# Reshaping a nanobody against a NuiA-like protein

The target is a sugar-non-specific nuclease inhibitor NuiA-like protein from Adhaeribacter: MAEVNAPAVDIFMKNLQERCEGLFYLSESEYPLEPIILEVSDTAAVTNADVLKLAGQPEDAPVEVVDLPYFLRNQTADVPDPDEFIQTMVQRFRDLQAFLLAQLQEVKVYRIGRREIQVYALGKLNQSQLAGFKTTSVET

The starting binder is a 113-residue nanobody: DVQLQASGGGSVQAGGSLRLSCVASQNVYSFRYMGWYRQVPGSQRERVALIFNGVTDYAGSVEGRFTISRDNAKNSIYLQMNNLKPEDSAVYYCRATSDSDYWGQGTQVTVSS

The two are predicted to dock like this:
């Protein structure tokens, strides 16, 4: 019999992968949304320093934390006179946001560094794993 | 207050190529949706090509022949039109959308058989 947590995590990650497929974050560059899962000792005790370490970033890198709706505000906002393609893409971002907020606890978006900002949108999946997506925002 | 200036239209024979340009008065990466539309008199304006958050989409009638691209340093988007056909004749408009909707003035493309 498979572990209860393993099948649920696999299902969540397959769903997340499907929802991220073909989505890009628009900045001065376009980077894909890449599903990610991170192992931690205790998700209740995660600090910005822990995220920096897991992301392989310098321990003194600047970190800004924002919420997910704010981070995706430009992808989820209404568009004037949208055609079917535009409406579908906006809906995909809305569905991804809703999925993450429903399935994860305490979702935070960690914006790491300057100019080429490494972005980790992460929430608590269980007591030992953070999940969500990563991307890159170029802001000069 | 965004201004979009479309250019690059003209007359070509069927099979020819043209490159349309659209210069924005502000950063093109500040728009979520950018694209090209075309209109023949008496018809509705139709989508030709679109960039949405790094994803491109094309009308079926132009796929494989037209390519949309973006140049952030020049605040511009382009439409490279290859293997032009008489049915591609139209006024081409660029569009840029964020919280508001902006349209260029149009540039005429005429393809003779």

Numbering is sequential along each chain, with no antibody scheme. The target site combines a hydrophobic helical face (F85, I86, M89, V90) with nearby F24 and two acidic stretches, E28 to E30 and D78 to D83.

All structures and binding changes here are model predictions, not observations. Each mutant is compared with the parent sequence, the best design so far. Swaps are always in the binder.

## 1. Positions 33 and 57

The mutant with Y to G at position 33 and D to N at position 57 is predicted to bind far more tightly and becomes the parent sequence.

G33 gives up tyrosine's contact with target I86, while N57 still rests against target F85. Binder R32 shifts from target D78 toward Q75, and binder Y37 gains a hydrogen bond to target D83. Removing a bulky ring may ease the fit, and removing a negative charge may suit this acidic target, but neither swap is isolated.

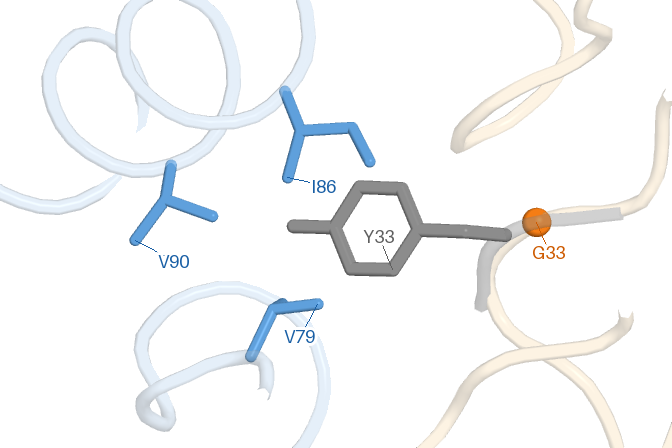
Y to G at position 33 near target V79, I86 and V90, with the old side chain gray, the new residue orange and the target blue. Here and below, any dashes link polar atoms that lie close in one sampled model; a bond that most other predictions lack is treated as absent in the text.

## 2. Positions 32, 55 and 95

Swapping R to Y at position 32, V to Y at position 55 and R to W at position 95 greatly weakens predicted binding.

The arginines hydrogen-bond to the target backbone, R32 at N74, Q75 and A77, and R95 at P80 and D81. Their aromatic replacements only make packing contacts. Y55 reaches the backbone of target G22 but leaves F24, and the whole binder shifts. Losing two positively charged hydrogen-bond donors is a likely cost.

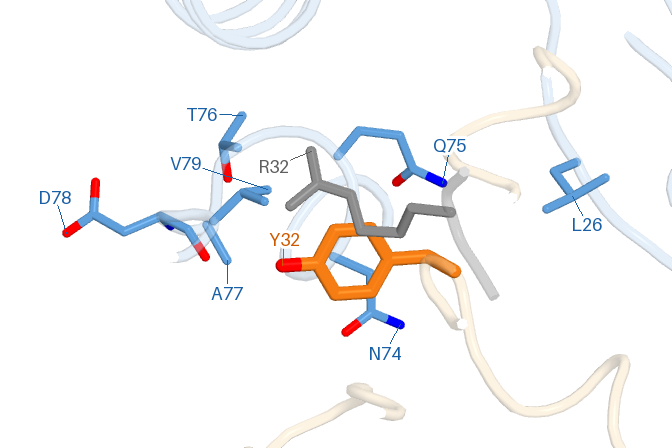
R to Y at position 32, with target N74 through V79.

## 3. Positions 29 and 31

With Y to Q at position 29 and F to Q at position 31, modelled binding is about the same, so the parent sequence stays.

Q29 keeps the contact with target E28 and adds a hydrogen bond to its backbone. Residue 31 only grazes target L26 either way. Neither aromatic ring seems essential.

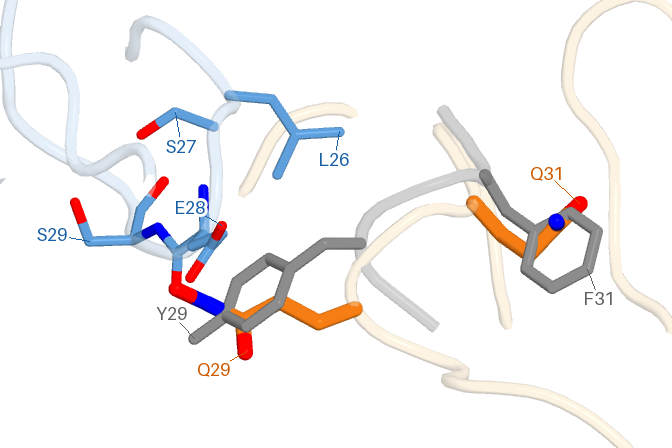
Y to Q at position 29 and F to Q at position 31, with target L26 through S29.

## 4. Positions 29 and 32

The mutant with Y to R at position 29 and R to Y at position 32 is predicted to be much the weaker binder.

The model cannot place it reliably, so its contacts are unknown. Like mutant 2, it lacks R32 and that arginine's grip on the target backbone, though R29 may also contribute.

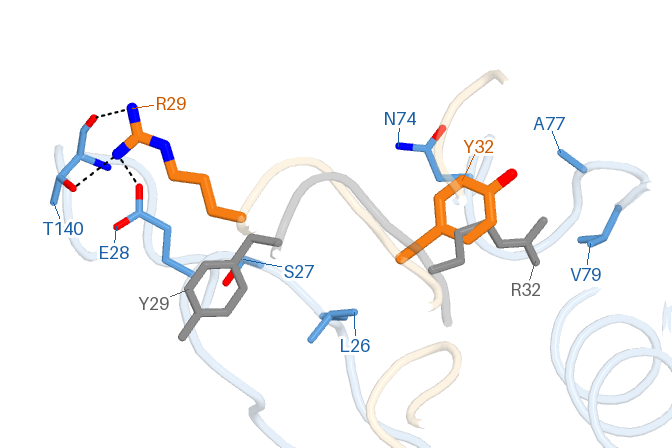
Y to R at position 29 and R to Y at position 32, with target E28, N74 and A77.

## 5. Position 52

In the model, F to Y at position 52 seems to disfavor complex formation.

F52 nestles among target V79, F85, I86, M89 and V90. Tyrosine keeps all of these except V90. Its hydroxyl is probably unwelcome in such hydrophobic surroundings, where it finds no hydrogen-bond partner on the target.

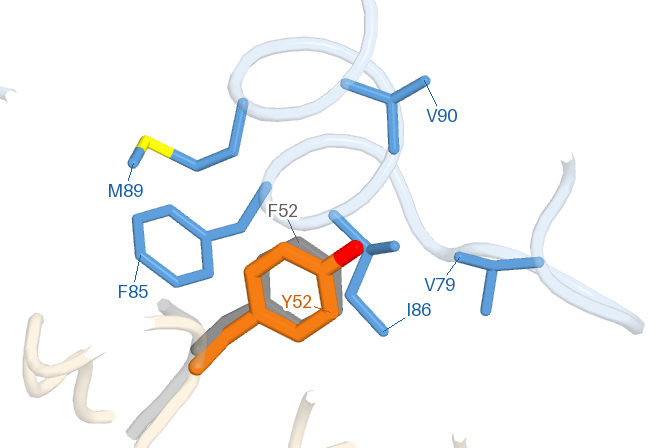
F to Y at position 52, with target V79, F85, I86, M89 and V90.

## 6. Positions 52, 57 and 95

Combining F to S at position 52, N to H at position 57 and R to M at position 95 gives far looser predicted binding.

No dependable structure of the complex emerges. Serine is presumably too small and polar to replace F52, and methionine cannot make R95's hydrogen bonds. The effect of H57 cannot be separated out.

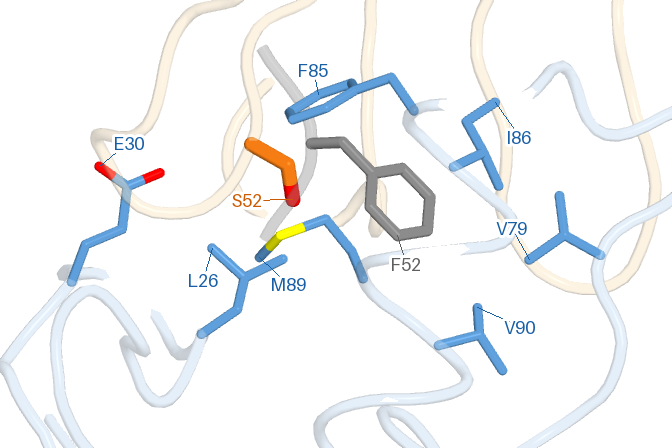
F to S at position 52, overlaid on the parent's pose, with target V79, F85, I86 and M89.

## 7. Positions 50 and 95

The expected consequence of L to Y at position 50 and R to H at position 95 is weakened binding.

L50 touches target F85 and I86, whereas Y50 retains only I86. H95 makes no lasting contact, probably being too short to reach the backbone of target P80 and D81. Either loss could account for the decline.

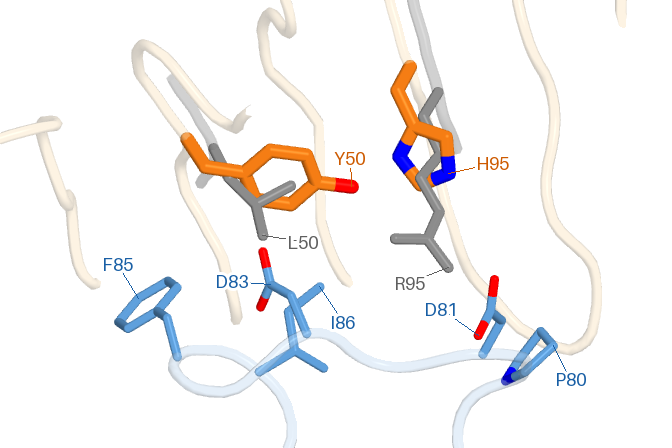
L to Y at position 50 and R to H at position 95, with target P80, D81, F85 and I86.

## 8. Position 97

Predicted binding improves with T to V at position 97, and this mutant becomes the parent sequence.

Threonine lies against target V79, while valine touches both V79 and P80. The swap replaces a hydroxyl with a methyl at nearly constant size, which likely suits these nonpolar neighbors.

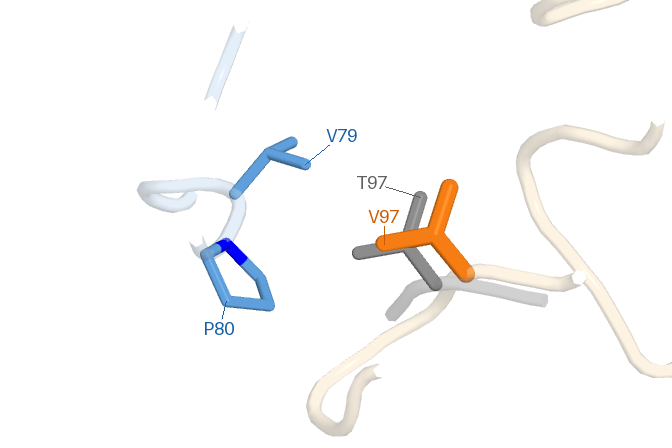
T to V at position 97, with target V79 and P80.

## 9. Positions 29, 53 and 97

The mutant with Y to H at position 29, N to E at position 53 and V to I at position 97 is predicted to be the stronger binder and takes over as the parent sequence.

N53 only skims the target, whereas the longer E53 lies against target Q75 and hydrogen-bonds to it. The other positions lose contacts: H29 keeps only target E28, and I97 only target V79. The new hydrogen bond is a plausible source of the gain, but the three swaps share the credit.

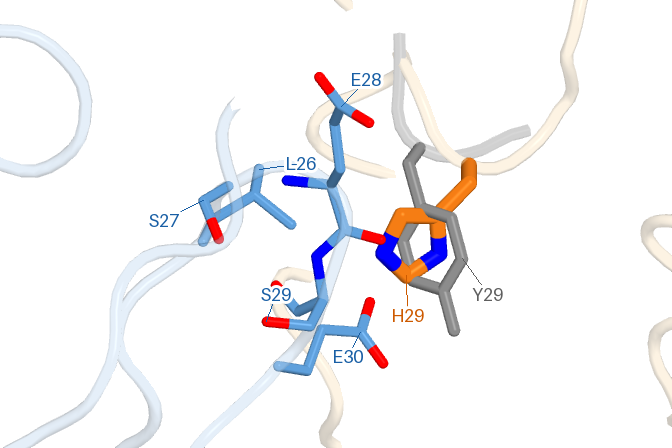
Y to H at position 29, with target L26 through E30.

## 10. Positions 31, 54 and 100

Together, F to I at position 31, G to S at position 54 and S to A at position 100 seem to disfavor the modelled complex.

Positions 31 and 100 make little contact before or after. S54 newly touches target F24 and hydrogen-bonds to target E30, but binder E53 leaves target Q75 and binder R32 leaves target L26. The new contacts may come at the expense of better ones.

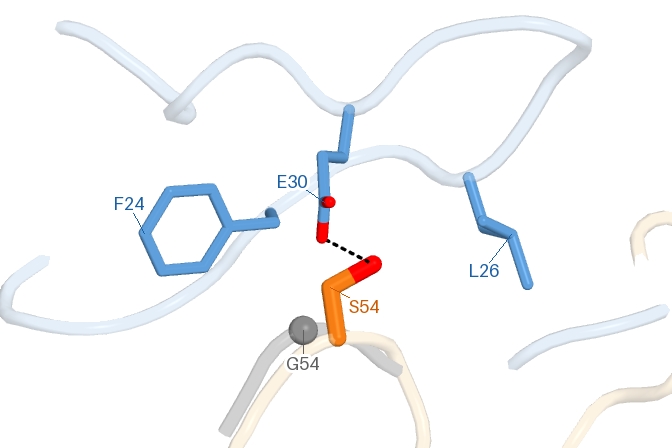
G to S at position 54, with target F24, L26 and E30.

## 11. Position 54

The mutant with G to L at position 54 is predicted to bind less tightly than the parent sequence.

Leucine presses against target F24, L26 and E30, yet binder E53 again loses its hydrogen bond to target Q75, and binder R32 its contact with target L26. With serine and leucine causing similar losses, glycine's small size or backbone freedom probably helps this loop sit well.

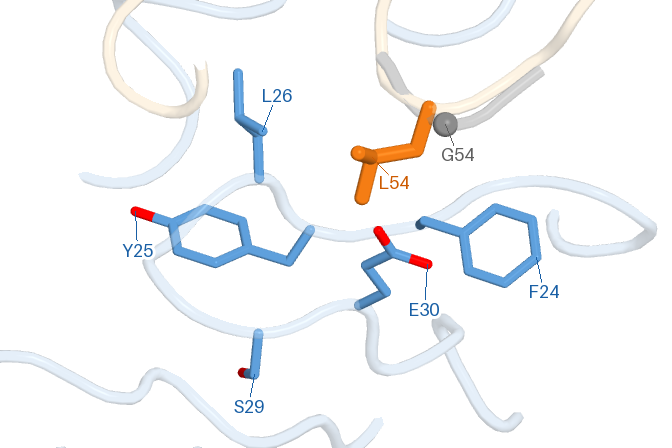
G to L at position 54, with target F24, L26 and E30.

## 12. Positions 31, 57 and 100

Swapping F to G at position 31, N to A at position 57 and S to G at position 100 weakens computed binding.

A57 still meets target F85, the other two positions stay peripheral, and binder R32 loses target L26. These modest changes do not clearly explain the result.

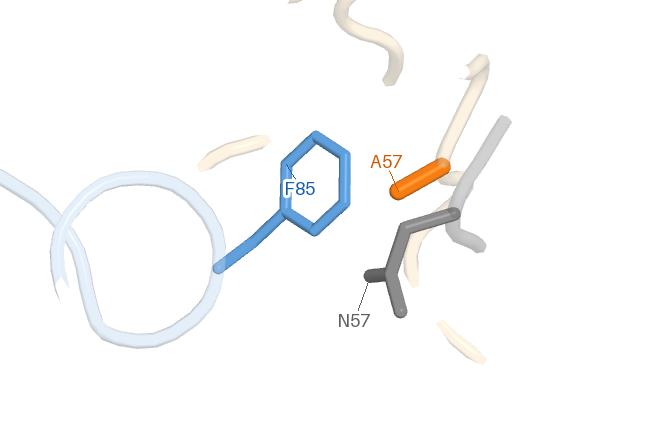
N to A at position 57, with target F85.

## 13. Positions 29, 52 and 101

With H to N at position 29, F to Y at position 52 and D to V at position 101, predicted binding is severely impaired.

N29 all but loses target E28, and binder E53 leaves target Q75. Y52 keeps the same neighbors but brings back the hydroxyl disfavored in mutant 5. V101 still touches target P80 and removes a negative charge near target D81, but any benefit is outweighed.

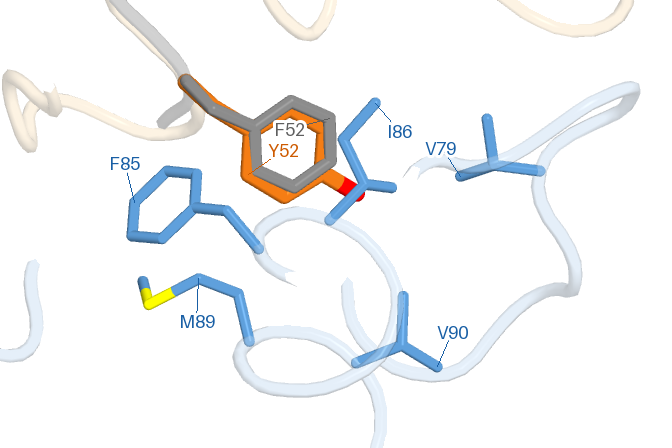
F to Y at position 52, with target V79, F85, I86 and M89.

## 14. Positions 29, 53 and 57

The mutant with H to Y at position 29, E to N at position 53 and N to D at position 57 is likely, by the model, to be a far weaker binder.

All three swaps restore starting residues. Y29 touches more of the target, but N53 trades the hydrogen bond to target Q75 for contact with target F93. D57 returns a negative charge beside target F85, and binder Y37 loses its bond to target D83. This mirrors mutant 1, hinting that position 57 is better uncharged.

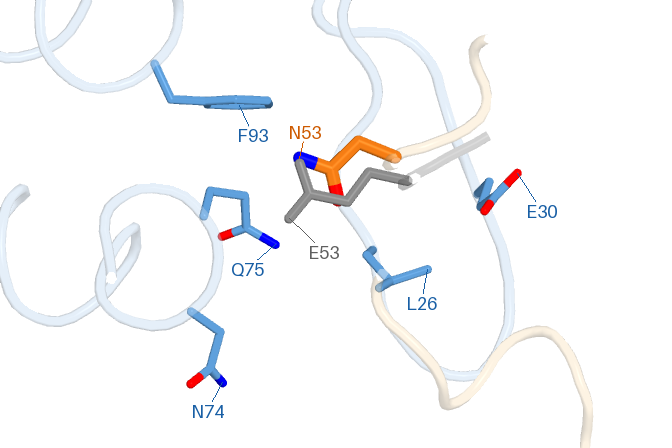
E to N at position 53, with target Q75 and F93.

## 15. Positions 55, 57 and 101

Combining V to Y at position 55, N to Q at position 57 and D to V at position 101 seems to strongly disfavor the predicted complex.

The binder's placement is too uncertain to read contacts. In the parent sequence, V55 fits against target F24, F85 and M89, with N57 also on F85. Larger side chains may crowd this patch, although no swap is isolated.

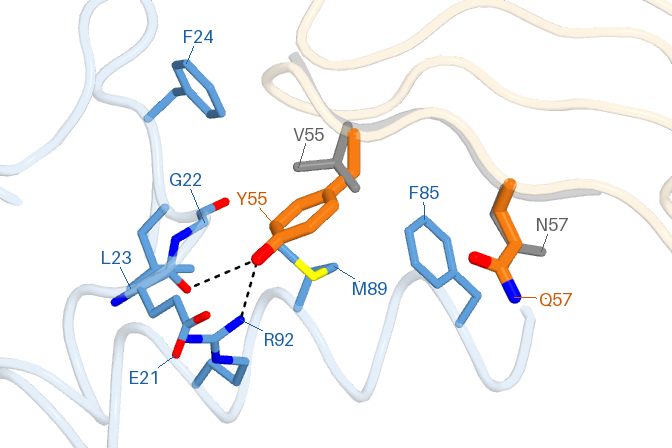
V to Y at position 55 and N to Q at position 57, with target F24, F85 and M89.

## 16. Position 32

The mutant with R to Q at position 32 is expected to bind less tightly.

Glutamine keeps the hydrogen bond to the backbone of target N74 but loses the one to A77 and the contact with L26. Binder E53 also leaves target Q75. This lone swap suggests that arginine's reach and charge matter, as mutants 2 and 4 imply.

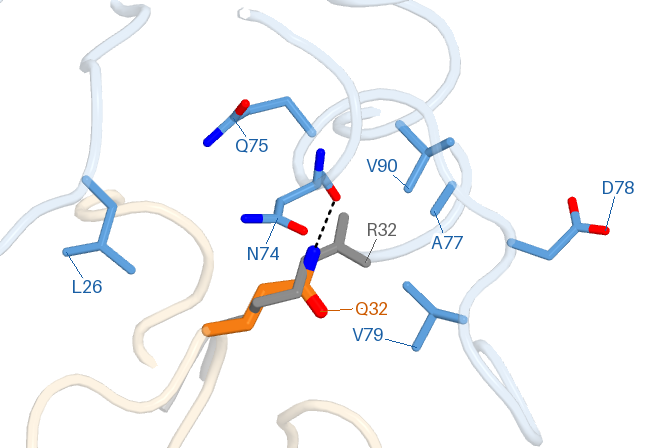
R to Q at position 32, with target L26, N74, Q75 and A77.

## What the target wants

The best design is mutant 9, carrying H29, G33, E53, N57 and I97. It has a confidently modelled interface and far stronger predicted binding than the start.

Final sequence: DVQLQASGGGSVQAGGSLRLSCVASQNVHSFRGMGWYRQVPGSQRERVALIFEGVTNYAGSVEGRFTISRDNAKNSIYLQMNNLKPEDSAVYYCRAISDSDYWGQGTQVTVSS

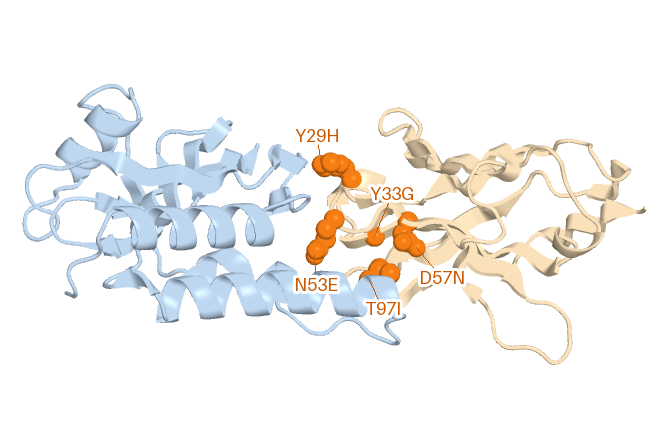
The final complex, with the target pale blue, the binder pale orange and side chains that differ from the start as orange spheres.

The predictions favor a nonpolar center: binder F52, flanked by L50 and V55, covers the target's F85, I86 and M89, while valine or isoleucine at binder position 97 meets target V79.

Around it, they favor long, positively charged hydrogen-bond donors, with binder R32 and R95 holding the target backbone. The framework helps too, pairing binder Y37 and R47 with target D83, and binder R70 with target E30. Binder E53 reaching target Q75, G33 and a neutral N57 all belong to favored combinations, though their separate contributions are unresolved.

The predictions argue against replacing R32 or R95, adding a hydroxyl at binder position 52 or any side chain tried at 54, and, less certainly, placing tyrosine at 50 or 55 or aspartate at 57. Extra contacts seem to help only when they leave the existing ones intact.